# Computed substitutions in a nanobody against a HEPN domain protein

The target is a HEPN domain protein: MSEIDDLLRKAQRKLGAAKKLLGLEEYEDAISRAYYCIFHASKAALASENSFPKTHEGTLREFGLHFVKEKKLPRELGIIFSDAKSLRETADYALRPVLGSEDAEWIVEAAERFLKSVSEYLKRPS

The starting nanobody, numbered sequentially like the target: EVQLVESGGGLVQTGGSLRLSCTASGSTSRFFLMGWYRQVPGTQYELVAGITRFGNIDYEDSVKGRFTISRDNAKNTLYLQMNSLKPEDTGMYYCAGLYISEFRTSWGQGTQVTVSS

This is the structural model for those sequences.
Amino acid sequence: MSEIDDLLRKAQRKLGAAKKLLGLEEYEDAISRAYYCIFHASKAALASENSFPKTHEGTLREFGLHFVKEKKLPRELGIIFSDAKSLRETADYALRPVLGSEDAEWIVEAAERFLKSVSEYLKRPS
Amino acid sequence: EVQLVESGGGLVQTGGSLRLSCTASGSTSRFFLMGWYRQVPGTQYELVAGITRFGNIDYEDSVKGRFTISRDNAKNTLYLQMNSLKPEDTGMYYCAGLYISEFRTSWGQGTQVTVSS
């Protein structure tokens, strides 16, 4: 049982939670869970390159260096990760609700795409 | 389907400036990313500058500090201010809007930028 498999399973659980929260119209919570799907998937990818950054900013940077700059994954995944991080920060720090259904729907779909792309990459023979 | 129309290309000397515009026929709120792509010789398109739905901006390394992307949502228009132009910036520039679902893309027709020495 590998750390990569554990991280991918954790990412899948976060996506499932995000979808349920979206259906309950709990948009900020759905946004948070979807972001953590992306985060754990990115850590699974980085673990495959023996990279273990300790911060969210470091994880984003290392993902860009190892997978986007090296053209192992589409550049759009790095853009998704950066945008999702900003959205989650807005959801966490806003004193008033500023995020709605369109924001939550976007990040849940983005997280699903991100996880699928990373999972498919990690299953390919070397 | 949202239509994208570019303008602002042309011939300019090294060190010069151009401003590209991209006007959308309708709301761009469904694009996850709008951006400017240029065609690298062969078949590959390269993202030059992009702005996301939530305002995050991404620049290709070779244009950072020289190009500025911006948008005016009231006019459904995306801009690329291109300063300190180099011959290497010569190419066909396309405005594109990307949907998150399967990365479907709406493309403009392109506008030529030519930088002479």
């Amino acid at each position: 049982m590998s750390e990569i498999d554990d991280l991918l399973r954790k990412a899948q659980r976060k996506l499932g939670a995000a979808k349920k929260l979206l259906g309950l119209e709990e948009y900020e919570d759905a946004i948070s869970r979807a972001y953590y799907c992306i985060f754990h998937a990115s850590k699974a990818a980085l673990a495959s390159e023996n990279s273990f950054p300790k911060t969210h900013e470091g994880t984003l940077r290392e993902f860009g260096l190892h997978f986007v700059k090296e053209k192992k994954l589409p550049r759009e995944l790095g853009i998704i990760f950066s945008d999702a991080k900003s959205l989650r920060e807005t959801a966490d720090y806003a004193l008033r609700p500023v995020l709605g259904s369109e924001d939550a729907e976007w990040i849940v779909e983005a997280a699903e795409r991100f996880l699928k792309s990373v999972s498919e990459y990690l299953k390919r023979p070397s | 389907e949202v239509q994208l129309v570019e303008s602002g290309g042309g011939l300019v000397q090294t060190g010069g400036s151009l401003r590209l515009s991209c006007t959308a026929s309708g709301s761009t709120s469904r694009f996850f990313l709008m951006g400017w792509y240029r065609q690298v010789p062969g078949t590959q398109y390269e993202l030059v500058a992009g702005i996301t739905r939530f305002g995050n901006i991404d620049y290709e390394d070779s244009v950072k500090g020289r190009f500025t992307i911006s948008r005016d949502n009231a006019k459904n228009t995306l801009y690329l201010q291109m300063n300190s132009l180099k011959p290497e910036d010569t190419g066909m520039y396309y405005c594109a809007g990307l949907y998150i679902s399967e990365f479907r893309t709406s493309w403009g027709q392109g506008t030529q930028v030519t930088v002479s020495s």

Structures and effects alike are computed by a prediction model, not measured, and may not reflect real binding.

## Threonine 52 to arginine, tyrosine 59 to tryptophan

Both positions lie in CDR2. In the starting design, the first reference, Thr52 hydrogen-bonds to the target's Asp83 and rests against it, while the backbone of Tyr59 hydrogen-bonds to target Arg75. The double substitution is predicted to be deleterious, and the reference stays as it was. The model does not place this variant reliably, so its new contacts cannot be read. Arginine's charge should suit Asp83, so its much greater size is the likelier problem at position 52, though the share of tryptophan 59 is unresolved.

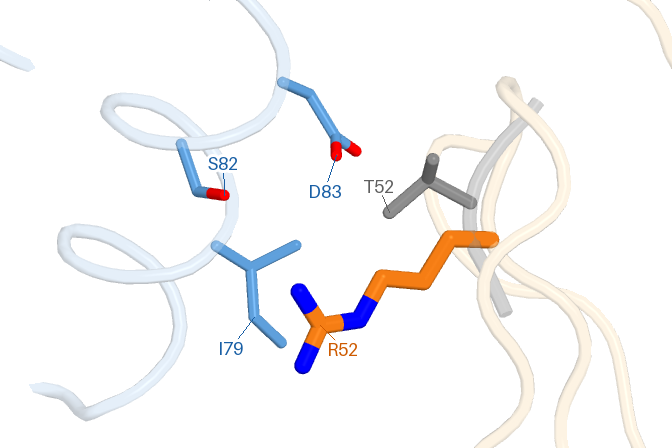
Threonine 52 to arginine, with the old side chain in gray, the new one in orange and the target's Ile79, Ser82 and Asp83 in blue. Each close-up shows one of several predicted models, with close polar atoms joined by dashes; a bond that most other predictions lack is treated as absent in the text.

## Arginine 53 to lysine, asparagine 56 to lysine

Arg53 and Asn56, also in CDR2, both face acidic target residues. Arg53 forms a salt bridge with the target's Glu102; Asn56 hydrogen-bonds to Asp83 and Ser86. For the two lysines together, the predicted effect is strongly negative, and neither is kept. Again the model gives no dependable placement. Charge alone does not account for the result, since lysine is positive and both sites have an acid nearby.

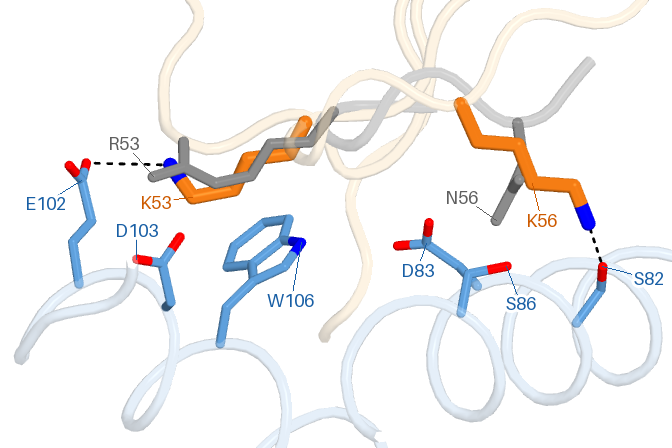
Arginine 53 and asparagine 56 to lysine, beside the target's Ser82, Asp83, Ser86, Glu102, Asp103 and Trp106.

## Threonine 52 to aspartate, phenylalanine 54 to tryptophan

Thr52 returns, this time changed to an acid beside the target's Asp83. Its neighbor Phe54 lies against target residues Asp83, Leu87, Asp103 and Trp106, and becomes a larger aromatic. This variant is predicted to be strongly deleterious, so the reference is unchanged. Its interface is too uncertain to describe. Repulsion between aspartate 52 and Asp83 is a plausible cause, but the contribution of tryptophan 54 cannot be separated from it.

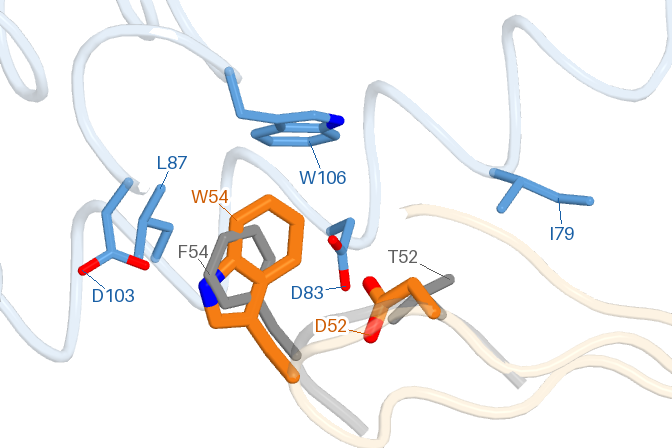
Threonine 52 to aspartate and phenylalanine 54 to tryptophan, laid onto the earlier design's pose, with the target's Ile79, Asp83, Leu87, Asp103 and Trp106.

## Arginine 53 to lysine, serine 101 to arginine

Here the lysine at position 53 is paired with a change in CDR3, where the backbone of Ser101 hydrogen-bonds to the target's Glu109. The predicted effect is neutral, and neither substitution is adopted. Lysine 53 keeps the salt bridge with target Glu102. Arginine 101 only grazes Glu109, the backbone bond is gone, and Phe54 loses its contact with Asp103. Retaining the positive charge at position 53 probably helps to limit the change.

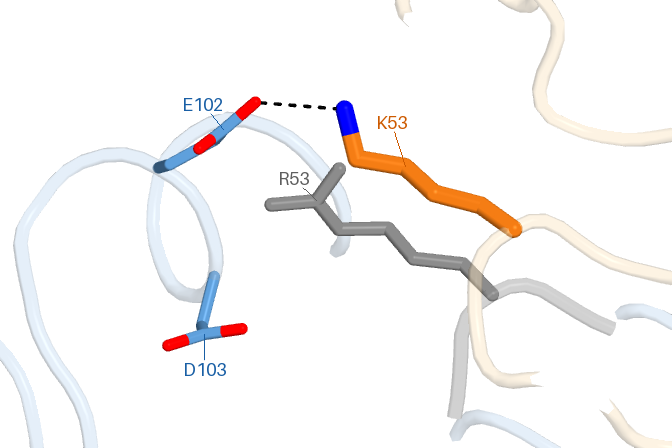
Arginine 53 to lysine, near the target's Glu102 and Asp103.

## Isoleucine 100 to leucine, serine 101 to leucine, phenylalanine 103 to aspartate

Three CDR3 residues change at once. Ile100 sits among the target's Ile80, Trp106, Glu109 and Ala110; the backbone of Ser101 bonds to Glu109; Phe103 touches Ile80 and Arg113. The triple substitution is predicted to be strongly deleterious and is dropped. No trustworthy set of new contacts emerges. Aspartate 103 puts a charge where an aromatic ring met Ile80, a likely cost, although the three changes are not tested apart.

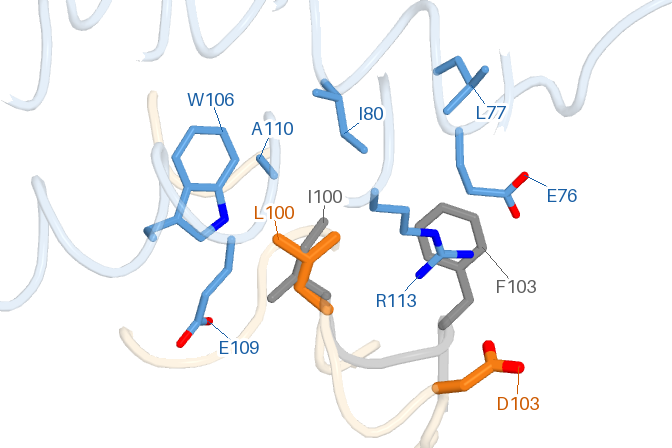
Isoleucine 100 to leucine and phenylalanine 103 to aspartate, with the target's Glu76, Leu77, Ile80, Trp106, Glu109, Ala110 and Arg113.

## Leucine 33 to isoleucine, aspartate 58 to glycine

Leu33 in CDR1 rests on the target's Ile79. Asp58 in CDR2 touches the same isoleucine and forms a salt bridge with target Arg75. The predicted effect of changing both is strongly negative, leaving the reference in place. The variant's placement is unreliable. Glycine has no side chain with which to hold Arg75, whereas leucine to isoleucine is a mild change, so the loss at position 58 is the more probable cause.

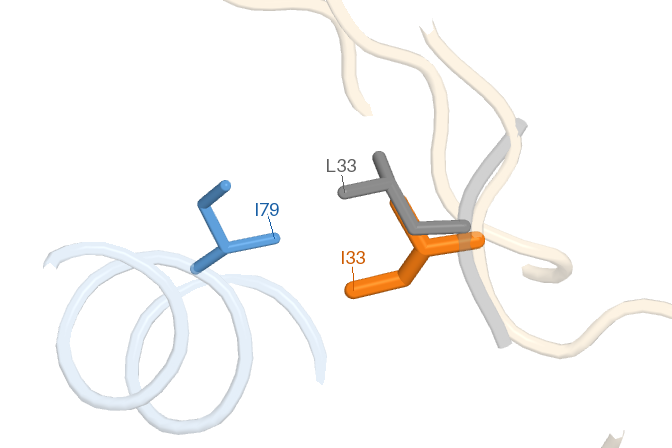
Leucine 33 to isoleucine, laid onto the earlier design's pose, beside the target's Ile79.

## Threonine 52 to asparagine, glutamate 102 to isoleucine

Asparagine now replaces Thr52, the partner of the target's Asp83. In CDR3, the binder's own Glu102, not to be confused with the target's, makes slight contact with target Arg113. Together these substitutions are predicted to be deleterious, and the reference carries on without them. The new interface cannot be read with confidence. Isoleucine removes a negative charge near Arg113, which may contribute, but so may the bulkier asparagine.

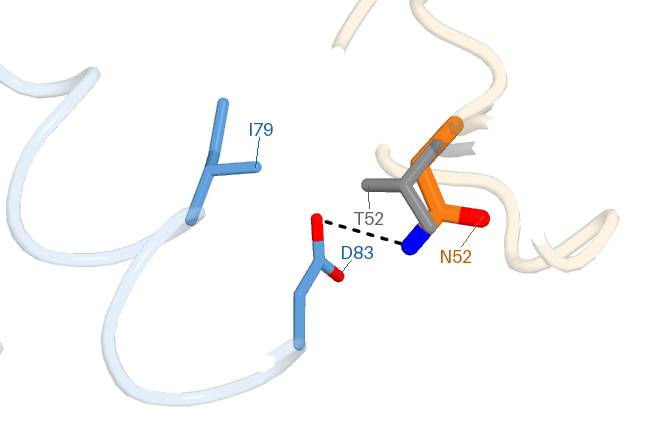
Threonine 52 to asparagine, with the target's Ile79 and Asp83.

## Serine 101 to arginine, threonine 105 to tyrosine

Arginine 101 reappears, now with a change at Thr105, a CDR3 residue with no steady target contact. Ser101 still offers its backbone bond to the target's Glu109. This pair is predicted to be strongly beneficial, and both substitutions enter the reference. Tyrosine 105 hydrogen-bonds to target Glu76, and the backbone of arginine 101 now bonds to Arg113. Phe103 gains contact with Pro74, while Phe32 loses Glu76 and Ile100 loses Glu109. A polar aromatic meeting an acid, where threonine met nothing, probably accounts for part of the gain, though tyrosine 105 is never tested alone.

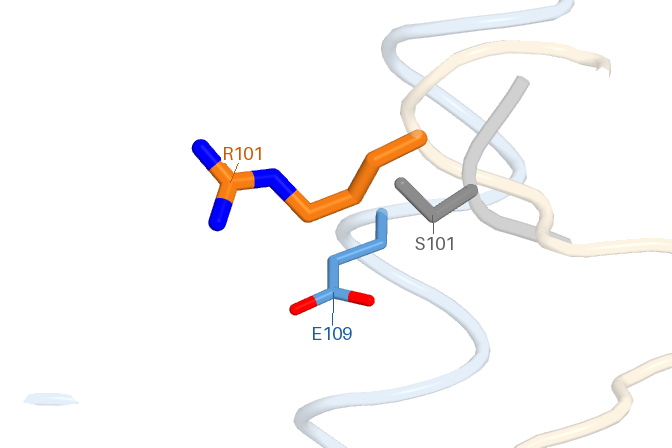
Serine 101 to arginine, near the target's Glu109.

## Arginine 53 to lysine, asparagine 56 to arginine

In the new reference, Arg53 touches the target's Glu102 and Trp106 and keeps its salt bridge with Glu102. Asn56 hydrogen-bonds to Ser82 and Asp83. Changing both is predicted to be deleterious, so neither is kept. Yet lysine 53 preserves every contact of its predecessor, and arginine 56 gains a salt bridge with Asp83 alongside hydrogen bonds to Ser82 and Ser86. These contacts do not explain the decline.

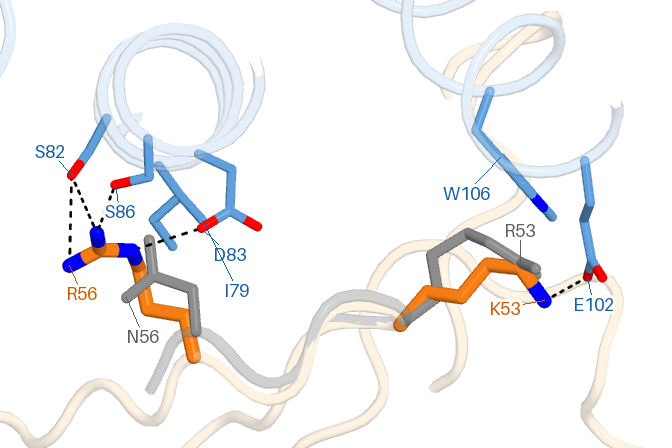
Arginine 53 to lysine and asparagine 56 to arginine, with the target's Ile79, Ser82, Asp83, Ser86, Glu102 and Trp106.

## Phenylalanine 54 to proline, arginine 101 to glutamate

Phe54 spans the target's Asp83, Leu87, Asp103 and Trp106, and the backbone of Arg101 bonds to Arg113. The predicted effect of this variant is strongly negative, and the reference stands. Proline 54 reaches only Asp83 and Leu87, glutamate 101 merely brushes Arg113, and the whole binder shifts. Tyr37 loses its hydrogen bond to Glu76, Asp58 its contact with Ile79, and Tyr59 its backbone bond to Arg75. Proline is smaller and not aromatic, which may explain the lost contact with Trp106.

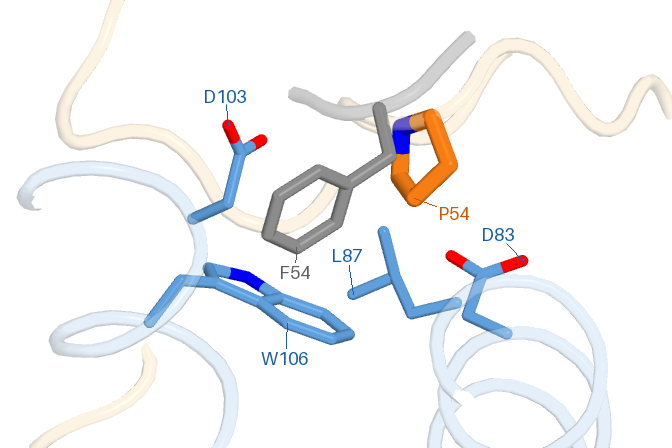
Phenylalanine 54 to proline, beside the target's Asp83, Leu87, Asp103 and Trp106.

## Arginine 53 to glutamate, asparagine 56 to alanine

This variant reverses the charge at Arg53, which pairs with the target's Glu102, and trims Asn56, which bonds to Ser82 and Asp83. It is predicted to be strongly deleterious and is not carried forward. The model settles on no dependable interface. Glutamate 53 would face Glu102 with like charge, a probable source of trouble, while alanine 56 can no longer form side-chain hydrogen bonds.

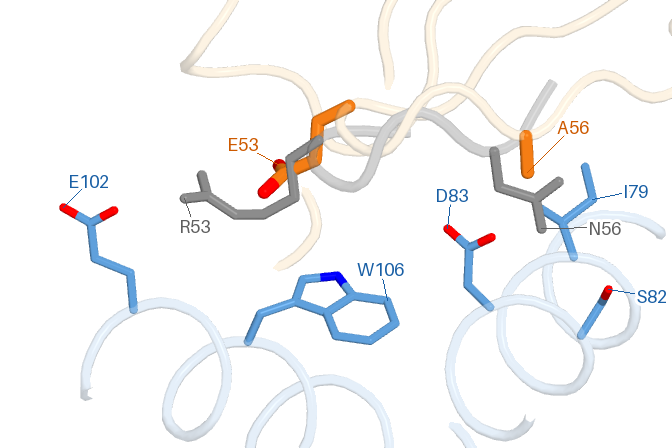
Arginine 53 to glutamate and asparagine 56 to alanine, with the target's Ile79, Ser82, Asp83, Glu102 and Trp106.

## Phenylalanine 54 to asparagine, leucine 98 to tyrosine

Phe54 becomes a small polar residue, and Leu98 in CDR3, which lies against the target's Glu76, becomes an aromatic one. Together they are predicted to be deleterious, and the reference is retained. Asparagine 54 hydrogen-bonds to Asp83 and still touches Leu87, but contact with Asp103 and Trp106 disappears. Tyrosine 98 stays against Glu76, while Phe103 lets go of Pro74 and Glu76. The new hydrogen bond probably does not repay the lost aromatic surface.

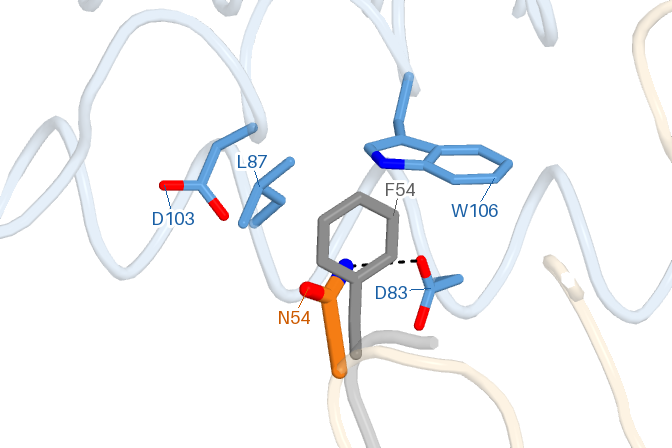
Phenylalanine 54 to asparagine, near the target's Asp83, Leu87, Asp103 and Trp106.

## Phenylalanine 32 to tyrosine, asparagine 56 to arginine

Phe32 in CDR1 lies against the target's Ile80 and Trp106. Arginine 56 is tried again, without lysine 53, in place of the asparagine that bonds to Ser82 and Asp83. The pair is predicted to be beneficial, and both join the reference. Tyrosine 32 keeps its predecessor's contacts and adds a hydrogen bond to Asp83. Arginine 56 forms a salt bridge with Asp83 and hydrogen bonds to Ser86 and the backbone of Ser82. More polar and charged pairing with Asp83 is the likely benefit, shared between the two in unknown proportion.

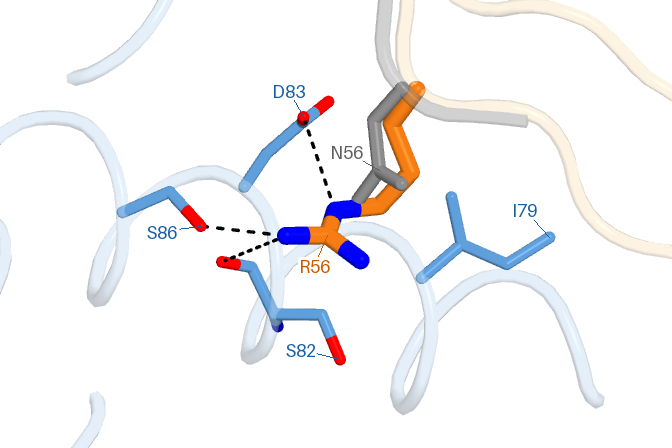
Asparagine 56 to arginine, with the target's Ile79, Ser82, Asp83 and Ser86.

## Threonine 52 to serine, glycine 55 to aspartate, arginine 104 to serine

Of these three, only Thr52 has a steady partner, the target's Asp83. Gly55 in CDR2 and Arg104 in CDR3 have none. The predicted effect is positive, and all three substitutions are carried forward. Serine 52 retains the hydrogen bond to Asp83, though not the closer packing, and neither aspartate 55 nor serine 104 acquires a steady contact. The interface therefore offers no clear reason for the improvement.

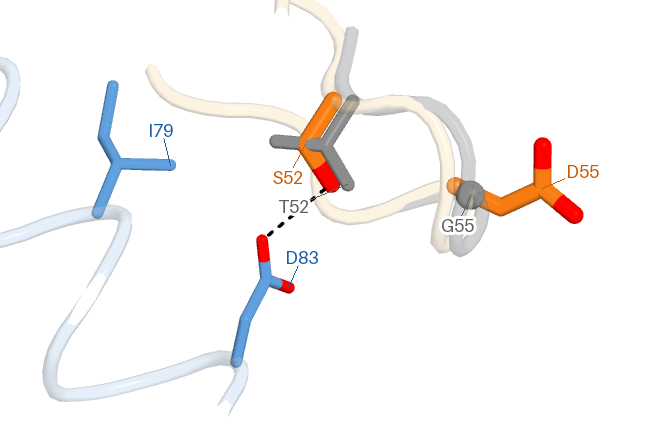
Threonine 52 to serine and glycine 55 to aspartate, near the target's Ile79 and Asp83.

## Phenylalanine 31 to leucine, phenylalanine 54 to aspartate, arginine 56 to tyrosine

Phe31 in CDR1 barely reaches the target's Trp106. Phe54 now touches Ile107 as well as Asp83, Leu87, Asp103 and Trp106, and Arg56 holds Asp83, Ser82 and Ser86. This variant is predicted to be strongly deleterious, and the reference does not change. Leucine 31 has no steady contact, and tyrosine 56 touches Ile79 and Ser82 but gives up the salt bridge. Aspartate 54 sits close to Asp83 and Asp103, where like charges probably repel.

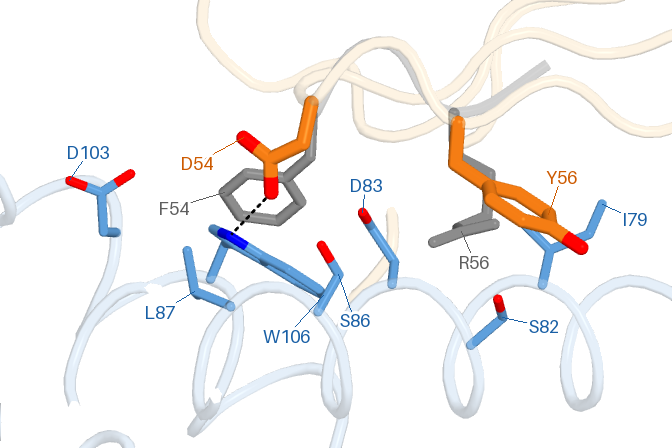
Phenylalanine 54 to aspartate and arginine 56 to tyrosine, with the target's Ile79, Ser82, Asp83, Ser86, Leu87, Asp103 and Trp106.

## Tyrosine 32 to asparagine, phenylalanine 54 to isoleucine, arginine 56 to tyrosine

Tyr32 touches the target's Ile80, Trp106 and Ala110 and bonds to Asp83; Phe54 and Arg56 have the partners just described. For the three changes together, the predicted effect is strongly negative, and none is kept. Asparagine 32 touches only Trp106, isoleucine 54 only Asp83 and Leu87, and tyrosine 56 only Ile79 and Ser82. Ile100 also loses Trp106, although Arg53 gains a salt bridge with Asp103. Lost aromatic surface and lost charge pairing both probably matter.

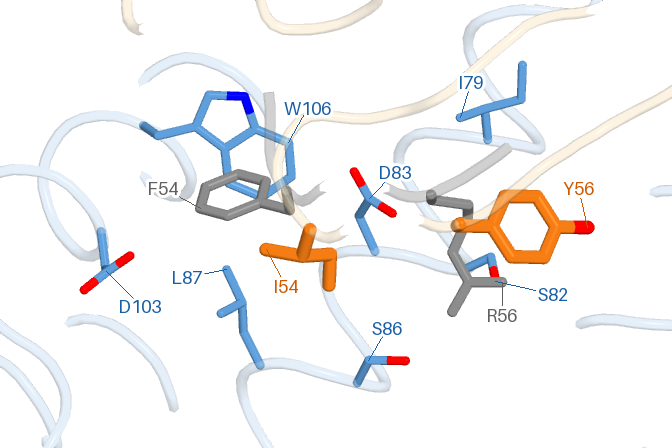
Phenylalanine 54 to isoleucine and arginine 56 to tyrosine, beside the target's Ile79, Ser82, Asp83, Ser86, Leu87, Asp103 and Trp106.

## Arginine 30 to lysine, arginine 53 to lysine

Arg30 in CDR1 just grazes the target's Trp106, while Arg53 touches Trp106 and forms its salt bridge with Glu102. Exchanging both for lysine is predicted to be neutral, and the reference is kept. Lysine 30 has no steady contact, and lysine 53 only skims Glu102 and Trp106. Tyr32 gains contact with Asp83 and a hydrogen bond to the backbone of Ile79. Against that, Phe54 loses Asp103, Arg56 its bond to the backbone of Ser82, and Ile100 its touch on Arg113. These gains and losses may roughly cancel.

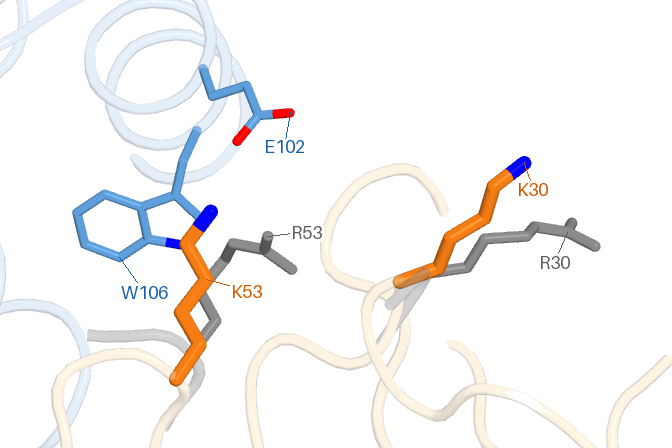
Arginine 30 and arginine 53 to lysine, with the target's Glu102 and Trp106.

## The final design

The best design is the reference that emerged from the serine 52, aspartate 55 and serine 104 variant. It also carries tyrosine 32, arginine 56, arginine 101 and tyrosine 105, and is predicted to be strongly improved over the start.

The final nanobody: EVQLVESGGGLVQTGGSLRLSCTASGSTSRFYLMGWYRQVPGTQYELVAGISRFDRIDYEDSVKGRFTISRDNAKNTLYLQMNSLKPEDTGMYYCAGLYIREFSYSWGQGTQVTVSS

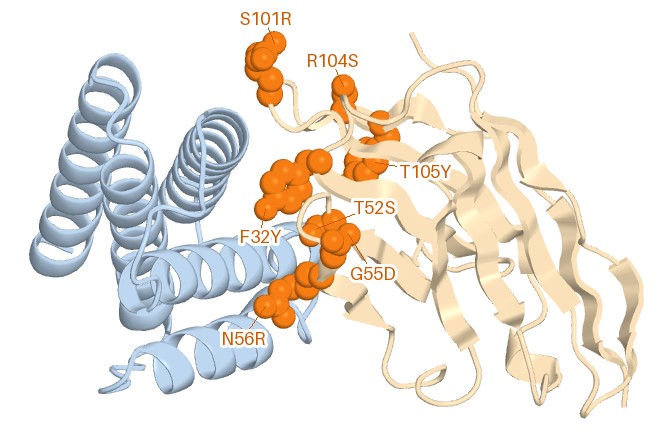
The whole final complex, with the target in pale blue, the binder in pale orange and the side chains that differ from the start as orange spheres.

## What this target wants from a binder

The predictions favor a binder that joins an aromatic and aliphatic core to well-placed charge. Position 54 should stay phenylalanine, which covers Leu87 and Trp106 of the target; tryptophan, proline, asparagine, aspartate and isoleucine all appear in weaker variants, though never alone. Tyrosine suits position 32, where it meets Ile80 and Trp106 and bonds to Asp83. Leu33, Ile100 and Phe103 supply further nonpolar contact, and tyrosine at 105 reaches Glu76.

Around the target's acids, positive or polar side chains are favored. Position 53 wants a positive charge facing Glu102: lysine is neutral in two pairings and part of a decline in two others, while glutamate appears only in a strongly weakened variant. Arginine at 56 pairs with Asp83, but its benefit depends on context, since it also occurs in a weaker variant alongside lysine 53. Position 52 favors a small hydroxyl residue, threonine or serine, over arginine, aspartate or asparagine. Asp58 is best kept as the partner of target Arg75.

The main things to avoid are negative charge facing Asp83, Glu102 or Asp103, and the loss of aromatic surface near Trp106. Because every variant combines substitutions, these lessons remain tentative for any single position.